The binder, a nanobody, covered a patch of β-strands and adjoining loops on an SMI1/KNR4 family protein from Actinomycetes. The strands mixed hydrophobic side chains with acidic ones, and one loop presented a tryptophan and two prolines.

Target sequence: MDRLVDLDEAAALLLERVERWRSAGLEVGEMTWRDWKAKWPQPLETDRARVNDPDSLGVVISGSGEAELQVVLFRGGWADVDFFDGLDDLGVIPASDIASASGFAALMDQWVVRVFGSLGSVQ

Starting nanobody: QVQLVETGGGLVQPGGSLRLSCTASGFKFSRYSMNWVRQAPGKGLEWLSGINALDGSTYYADSVKGRFTISRDNAKNTLYLQMNSLQPDDTAVYFCARGHIGSRHYYFYYWGQGTQVTVSS

Here is the predicted structure of the unmutated complex.
């Protein structure tokens, strides 16, 4: 898997957003890491130092009414993005042309709004 | 809060059968793919079976195909694993794990605590 996206930079950019998301009433789970060499299925690691060569970075954001956004960014420049909006919309969001950590962070902002609504309206 | 609780493990003789249950709460159970994974003593995790939420398709690892059957009851928020023709090397802790729509079985964030299955004569 090519190293197109810097996962440590992506995690830092997500960390910059966590307080804002939590202040809007969202629960933000611990970031998870997966080692490139580990066989599937593998335990997810929340301690970055225990992962020598990560291939992915994961996070789950939860809201009211069981609303949920689950994202796994792969260093090859794609993400698995699963969501439930708490009402009747549930599915996946295509994410295959992620060129940078900053591009990913901008997509995360868009996905959070899509799933939980405007942060000013999230209860 | 997402919770998954496995039950139905126990001691069984070779050739015997067990049915495991996994009761789910804290999410729309019917909307998510569900999986069974096991861990034998001193071994890594082994994916066994999955059931897709969208079309109900079932999938099995070669090691259990024909012996194990995954099913679900959405009205009871419960996932099942029927295990037949059990052998000593099926001894393990069995976990249910939440997948997602589209059978995203590469990454399981939510797991149960596991239930022990021991197959010995």
């Amino acid at each position: 898997m090519d190293r197109l996206v810097d996962l440590d930079e992506a995690a830092a950019l997500l960390l910059e957003r966590v307080e804002r998301w939590r202040s809007a009433g969202l629960e933000v789970g611990e970031m998870t890491w997966r080692d490139w060499k580990a066989k599937w299925p593998q335990p997810l690691e929340t301690d970055r130092a225990r992962v020598n060569d990560p291939d992915s970075l994961g996070v789950v954001i939860s809201g009211s009414g069981e609303a949920e956004l689950q994202v796994v960014l792969f260093r090859g420049g794609w993400a698995d993005v699963d969501f439930f909006d708490g009402l009747d919309d549930l599915g996946v969001i295509p994410a295959s042309d992620i060129a940078s950590a900053s591009g990913f962070a901008a997509l995360m902002d868009q996905w959070v709004v899509r799933v939980f609504g405007s942060l000013g309206s999230v209860q | 809060q997402v919770q998954l609780v496995e039950t139905g493990g126990g001691l069984v003789q070779p050739g015997g059968s067990l049915r495991l249950s996994c009761t789910a709460s804290g999410f729309k159970f019917s909307r998510y793919s569900m999986n069974w994974v096991r861990q034998a003593p001193g071994k890594g995790l082994e994916w066994l079976s999955g059931i897709n939420a969208l079309d109900g398709s079932t999938y099995y690892a070669d090691s259990v195909k024909g012996r194990f059957t995954i099913s679900r009851d959405n009205a009871k928020n419960t996932l099942y694993l029927q295990m037949n023709s059990l052998q000593p090397d099926d001894t393990a802790v069995y976990f249910c794990a939440r997948g997602h729509i589209g059978s995203r079985h590469y990454y399981f964030y939510y797991w149960g605590q596991g239930t022990q299955v021991t197959v010995s004569s």

All structures were modeled, so every effect on binding is a prediction rather than a measurement. Residues are numbered sequentially along each chain, without an antibody numbering scheme.

## Mutant 1: Leu54

Swapping leucine 54 to alanine in CDR2 was predicted to be neutral. Neither residue made steady contact with the target, which probably explained the tolerance, although binder Leu45 lost its contact with target Pro41. The starting design remained the baseline, the best design so far.

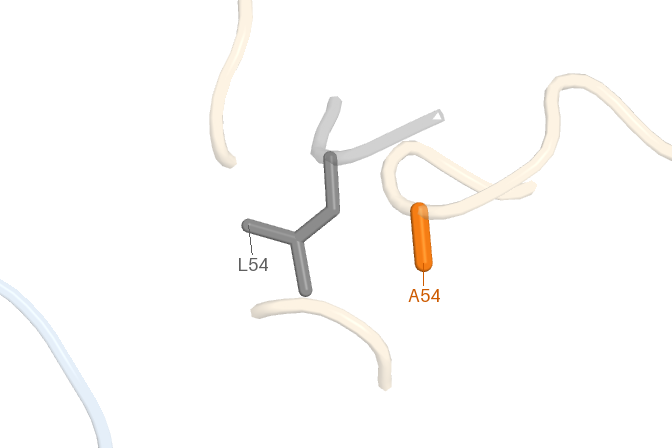
Leucine 54 to alanine, with the old side chain gray and the new one orange; target residues, blue in other close-ups, were too distant to draw. Dashes in these pictures mark polar contacts in a single prediction; the discussion ignores those that don't recur across predictions.

## Mutant 2: Tyr107 and Tyr109

Together, tyrosine 107 to asparagine and tyrosine 109 to alanine were expected to reduce affinity sharply. In the baseline, these CDR3 rings lay against target Leu44, Val60 and Val72, and Tyr107 hydrogen-bonded to target Thr32. The mutant could not be placed reliably. Lost hydrophobic cover was a likely cause, but the two swaps could not be separated.

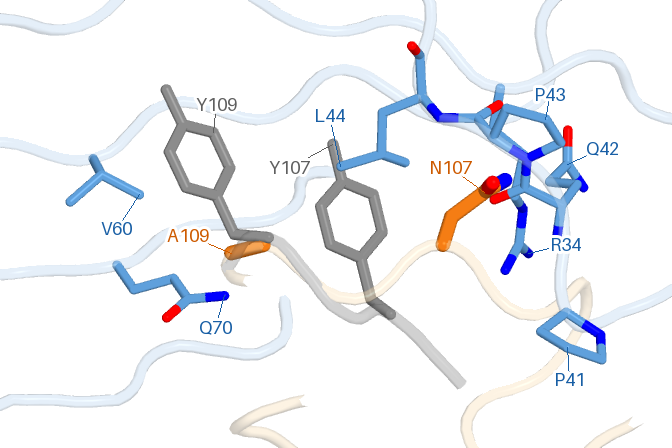
Tyrosine 107 to asparagine and tyrosine 109 to alanine, overlaid on the baseline pose near target Leu44, Val60 and Gln70.

## Mutant 3: His100

Changing histidine 100 to threonine in CDR3 was predicted to be beneficial. Both residues rested against target Asp82, and the gains came elsewhere: binder Ile101 reached target Phe84, binder Val37 met target Pro41, and binder Lys28 formed a backbone hydrogen bond with target Glu66. The smaller side chain may have let the loop settle more closely. This mutant became the baseline.

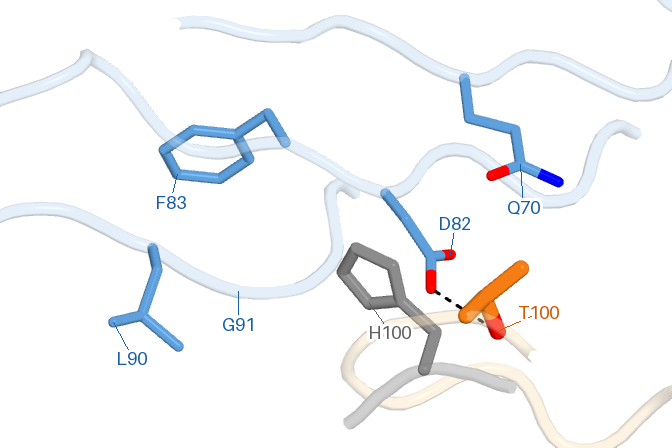
Histidine 100 to threonine, with target Gln70, Asp82, Phe83 and Leu90.

## Mutant 4: Tyr110

The swap of tyrosine 110 to tryptophan was predicted to be strongly deleterious. The CDR3 tyrosine had only grazed target Val60, yet the mutant had no dependable binding pose. So slight a contact did not explain the loss; the larger ring may have disturbed the base of the loop.

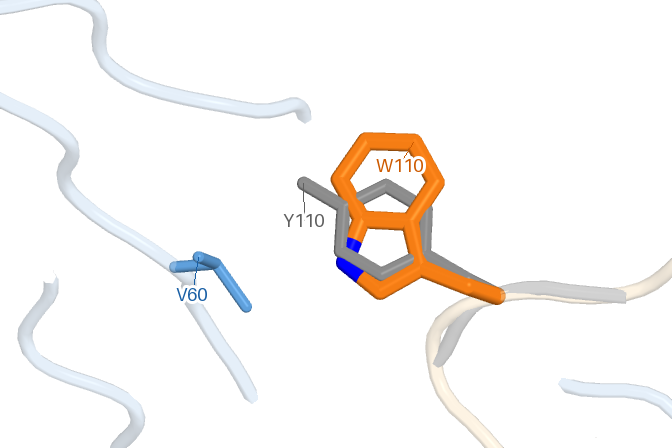
Tyrosine 110 to tryptophan, overlaid on the baseline pose beside target Val60.

## Mutant 5: His105 and Tyr109

A mutant combining histidine 105 to glycine with tyrosine 109 to asparagine was predicted to bind far more weakly. His105 had touched target Asp80, while Tyr109 had covered target Thr32, Leu44, Val59 and Val60 and hydrogen-bonded to the backbone of target Glu30. No reliable complex emerged. A short amide seemed poorly suited to that largely hydrophobic patch, though glycine could also have loosened CDR3.

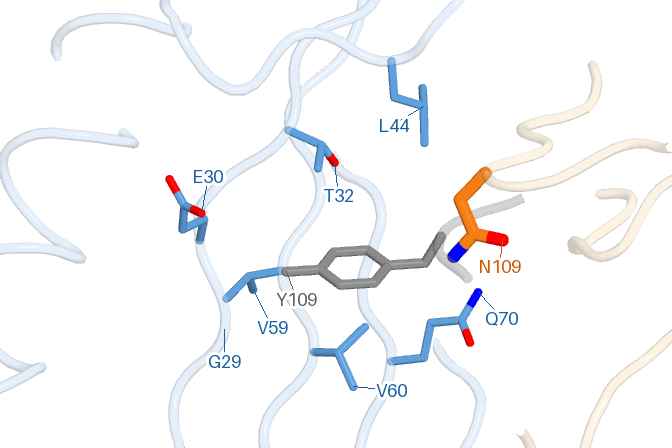
Tyrosine 109 to asparagine, with target Glu30, Thr32, Leu44, Val59 and Val60.

## Mutant 6: Lys28

Affinity was expected to stay about the same on changing lysine 28 to tyrosine in CDR1. Tyrosine kept the contact with target Phe84 but gave up those with target Glu66, including a backbone hydrogen bond. Binder Ile101 also left target Phe84, and binder Tyr107 left target Arg34. Aromatic packing may have offset these losses. The swap was not kept.

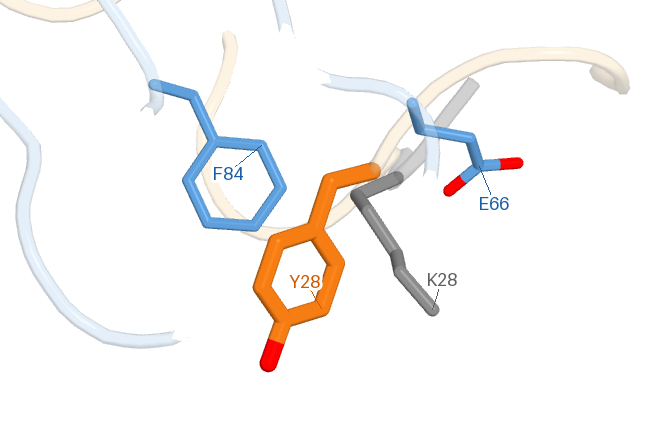
Lysine 28 to tyrosine, beside target Glu66 and Phe84.

## Mutant 7: Phe108

Swapping phenylalanine 108 to isoleucine in CDR3 was expected to reduce affinity greatly. Phenylalanine had packed against target Trp40 and Pro41, whereas isoleucine reached only Trp40. Binder framework residues Val37 and Leu45 also lost Pro41, and binder Arg98 lost its hydrogen bond to target Gln70. The flat ring probably organized a hydrophobic cluster that a branched side chain could not support.

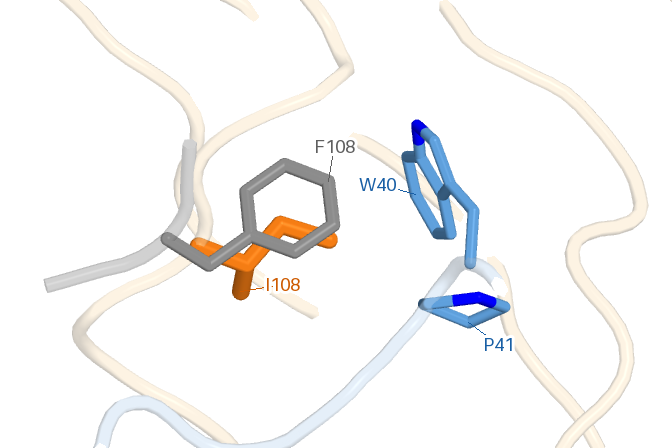
Phenylalanine 108 to isoleucine, with target Trp40 and Pro41.

## Mutant 8: Ser103 and Tyr106

Pairing serine 103 to glycine with tyrosine 106 to aspartate gave a mutant predicted to bind more tightly. Position 103 had no steady target contact before or after. Position 106 stayed against target Trp40, but its backbone hydrogen bond moved from Trp40 to target Arg34. Binder Val37 and Phe108 lost target Pro41, and binder Arg98 lost its bond to target Gln70. A negative charge near Arg34, an easier CDR3 turn at glycine, or both may have outweighed this. Both swaps entered the baseline.

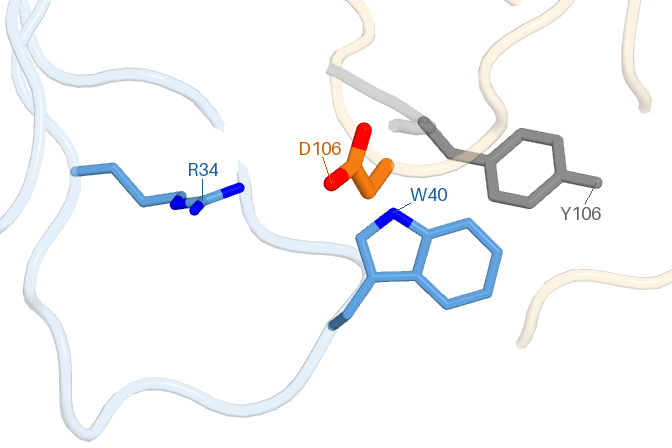
Tyrosine 106 to aspartate, with target Arg34 and Trp40.

## Mutant 9: Asp106

Changing aspartate 106 to leucine was predicted to be deleterious. The backbone hydrogen bond returned from target Arg34 to Trp40, and new packing by binder Arg104 and His105 did not compensate. Since uncharged leucine and tyrosine both bonded to Trp40, aspartate's charge plausibly helped draw the loop toward Arg34.

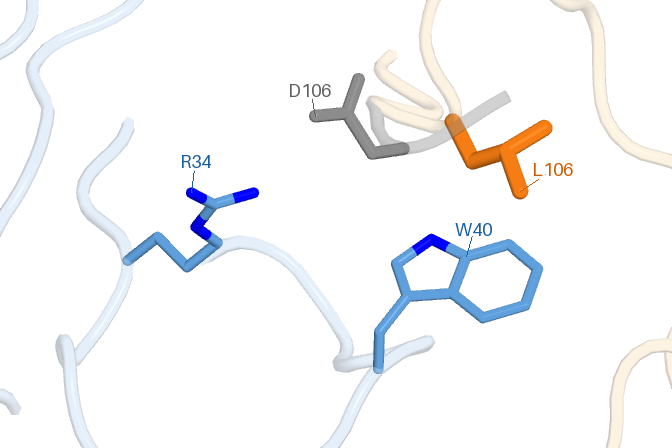
Aspartate 106 to leucine, beside target Arg34 and Trp40.

## Mutant 10: Ile101

With the swap of isoleucine 101 to tyrosine, the nanobody was predicted to bind more weakly. The CDR3 isoleucine had nestled among target Phe83, Phe84 and Leu90 and made a backbone hydrogen bond to target Asp82. Tyrosine touched only target Gly91, suggesting that it was too long for this hydrophobic site. Recovering the bond between binder Arg98 and target Gln70 was not enough.

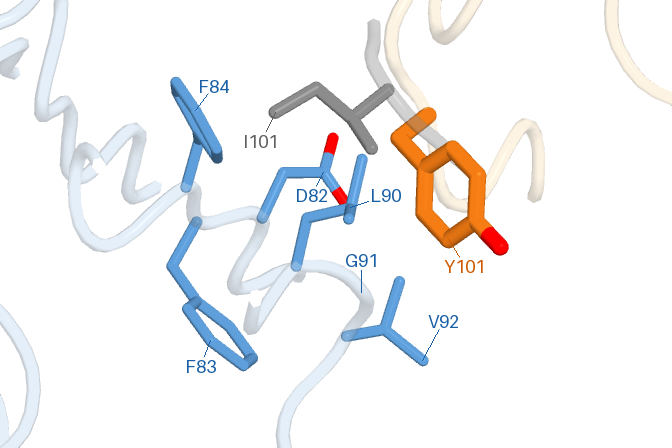
Isoleucine 101 to tyrosine, with target Asp82, Phe83, Phe84, Leu90 and Gly91.

## Mutant 11: Ser33 and Tyr107

Serine 33 to asparagine and tyrosine 107 to histidine were jointly predicted to be highly deleterious. The binder shifted, taking position 107 from target Thr32, Leu44 and Val72 to target Met1 and Trp36. In CDR1, Asn33 brushed target Val92, where serine had made no steady contact, and Arg31 replaced Phe27 and Lys28 at target Glu66 and Phe84. Displacement of the aromatic anchor probably mattered, but neither swap could be blamed alone.

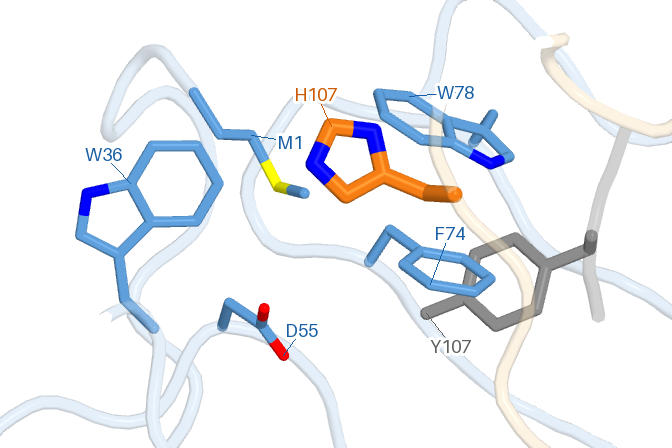
Tyrosine 107 to histidine, with the old binder overlaid on the new pose near target Met1, Trp36 and Trp78.

## Mutant 12: Phe29

Swapping phenylalanine 29 to valine was expected to enhance affinity. Neither residue steadily touched the target, so the effect was presumably indirect, through the shape of CDR1. Binder Arg31 gained a salt bridge with target Glu66 and contact with target Phe84, taking over from binder Phe27 and Lys28, while binder Ile101 added target Gly91. Val29 was carried into the baseline.

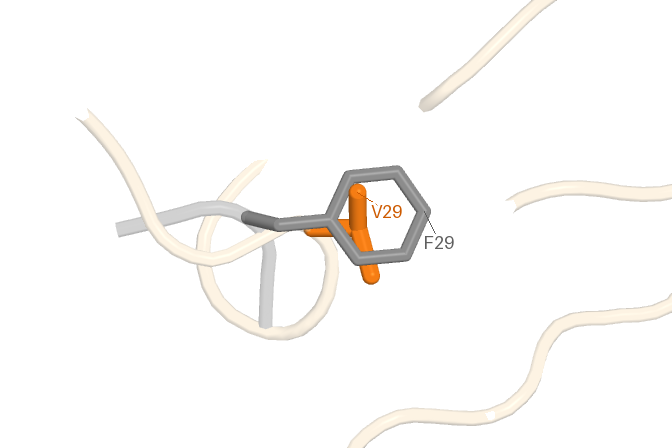
Phenylalanine 29 to valine, with no target residue near enough to draw.

## Mutant 13: Phe27 and Tyr107

Much weaker binding was predicted for phenylalanine 27 to asparagine combined with tyrosine 107 to arginine. Phe27 had only skimmed target Glu66, whereas Tyr107 had bonded to target Thr32 and lain against target Leu44, Gly58, Gln70 and Val72. The mutant's placement was uncertain. Putting a charge in that partly hydrophobic site seemed the likelier cause, although the CDR1 swap could have contributed.

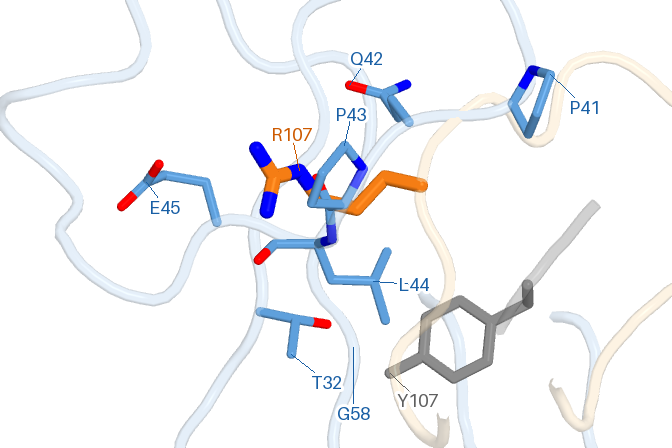
Tyrosine 107 to arginine, overlaid on the baseline pose near target Thr32, Leu44 and Gly58.

## Mutant 14: Tyr107

Changing tyrosine 107 to phenylalanine was expected to reduce affinity. The ring still met target Leu44 and Val72, but the hydrogen bond to target Thr32 disappeared, along with contacts to target Gly58 and Gln70. Because only the hydroxyl was removed, the site appeared to reward a polar tip as well as a ring.

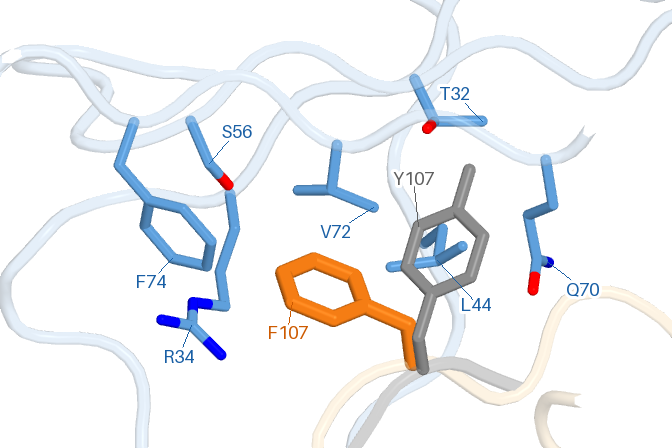
Tyrosine 107 to phenylalanine, with target Thr32, Leu44, Gln70 and Val72.

## Mutant 15: Thr100

Reverting threonine 100 to histidine was predicted to be deleterious. Threonine had only lightly touched target Gln70 and Asp82; histidine pressed against target Asp80 and Asp82 and hydrogen-bonded to the latter. However, binder Ile101 lost target Phe83 and Phe84, and binder Gly102 lost its backbone bond to Asp82. Histidine apparently made its contacts at its neighbors' expense.

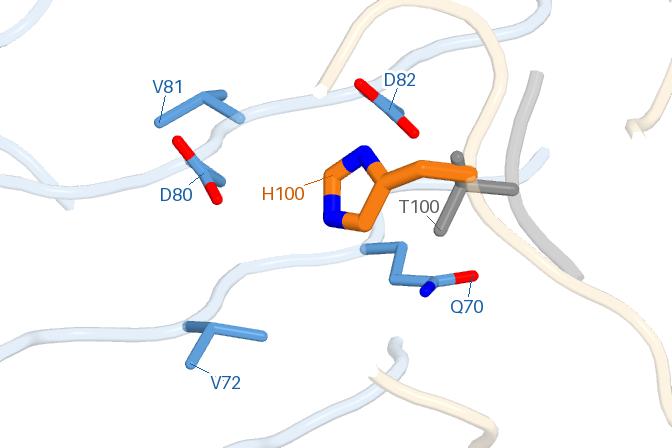
Threonine 100 to histidine, with target Gln70, Asp80 and Asp82.

## Mutant 16: Tyr107

On its own, tyrosine 107 to histidine gave a mutant predicted to bind more weakly. Like phenylalanine, histidine kept target Leu44 and Val72 but lost Gly58, Gln70 and the bond to Thr32, perhaps because its ring was too short. Binder Thr100 gained contact with target Asp82. The penalty was smaller than in mutant 11, though the baselines differed.

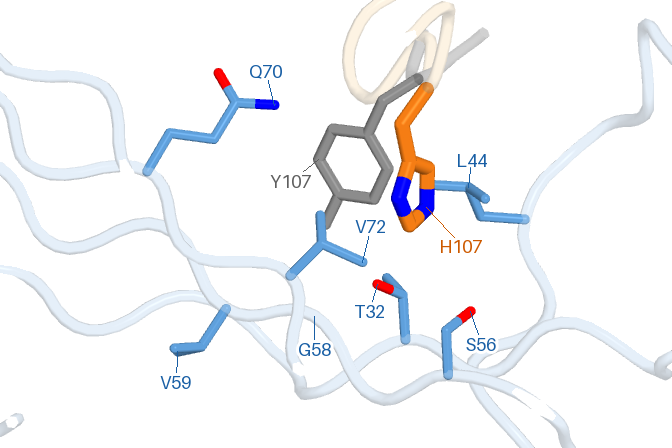
Tyrosine 107 to histidine, with target Thr32, Leu44, Gly58, Gln70 and Val72.

## The resulting design

Mutant 12 was the best overall and was predicted to bind far more tightly than the starting nanobody. It carried phenylalanine 29 to valine, histidine 100 to threonine, serine 103 to glycine and tyrosine 106 to aspartate.

Final nanobody: QVQLVETGGGLVQPGGSLRLSCTASGFKVSRYSMNWVRQAPGKGLEWLSGINALDGSTYYADSVKGRFTISRDNAKNTLYLQMNSLQPDDTAVYFCARGTIGGRHDYFYYWGQGTQVTVSS

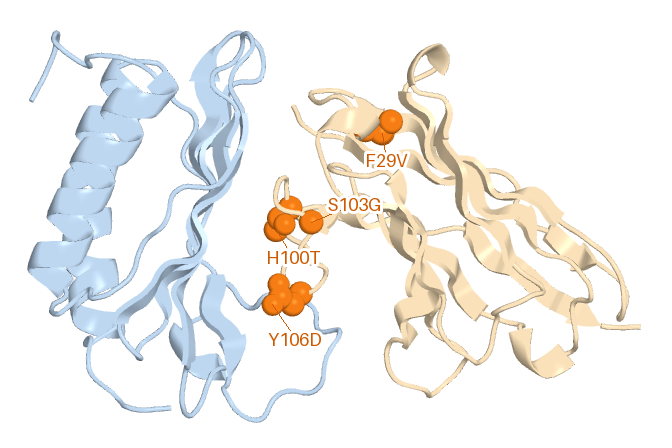
The final complex, with the target pale blue, the binder pale orange and the side chains that differ from the start as orange spheres.

The predictions favored a binder anchored by CDR3: tyrosine at 107 for both packing and the bond to target Thr32, phenylalanine at 108 against target Trp40, and isoleucine at 101 among target Phe83, Phe84 and Leu90. Binder Tyr109 also appeared important, though it was never swapped alone. Around this core, binder Arg31, Arg98 and Arg104 paired with target Glu66, Glu68 and Asp80, and framework Leu45 and Trp47 covered the target's tryptophan and proline loop; none of those five was varied.

The predicted gains came from smaller residues around the anchors: valine at 29, threonine at 100, and aspartate at 106 together with glycine at 103. The models argued against removing the CDR3 aromatic anchors, placing leucine at 106, or adding bulk at 100, 101 or 110, even where the larger residue made new contacts of its own.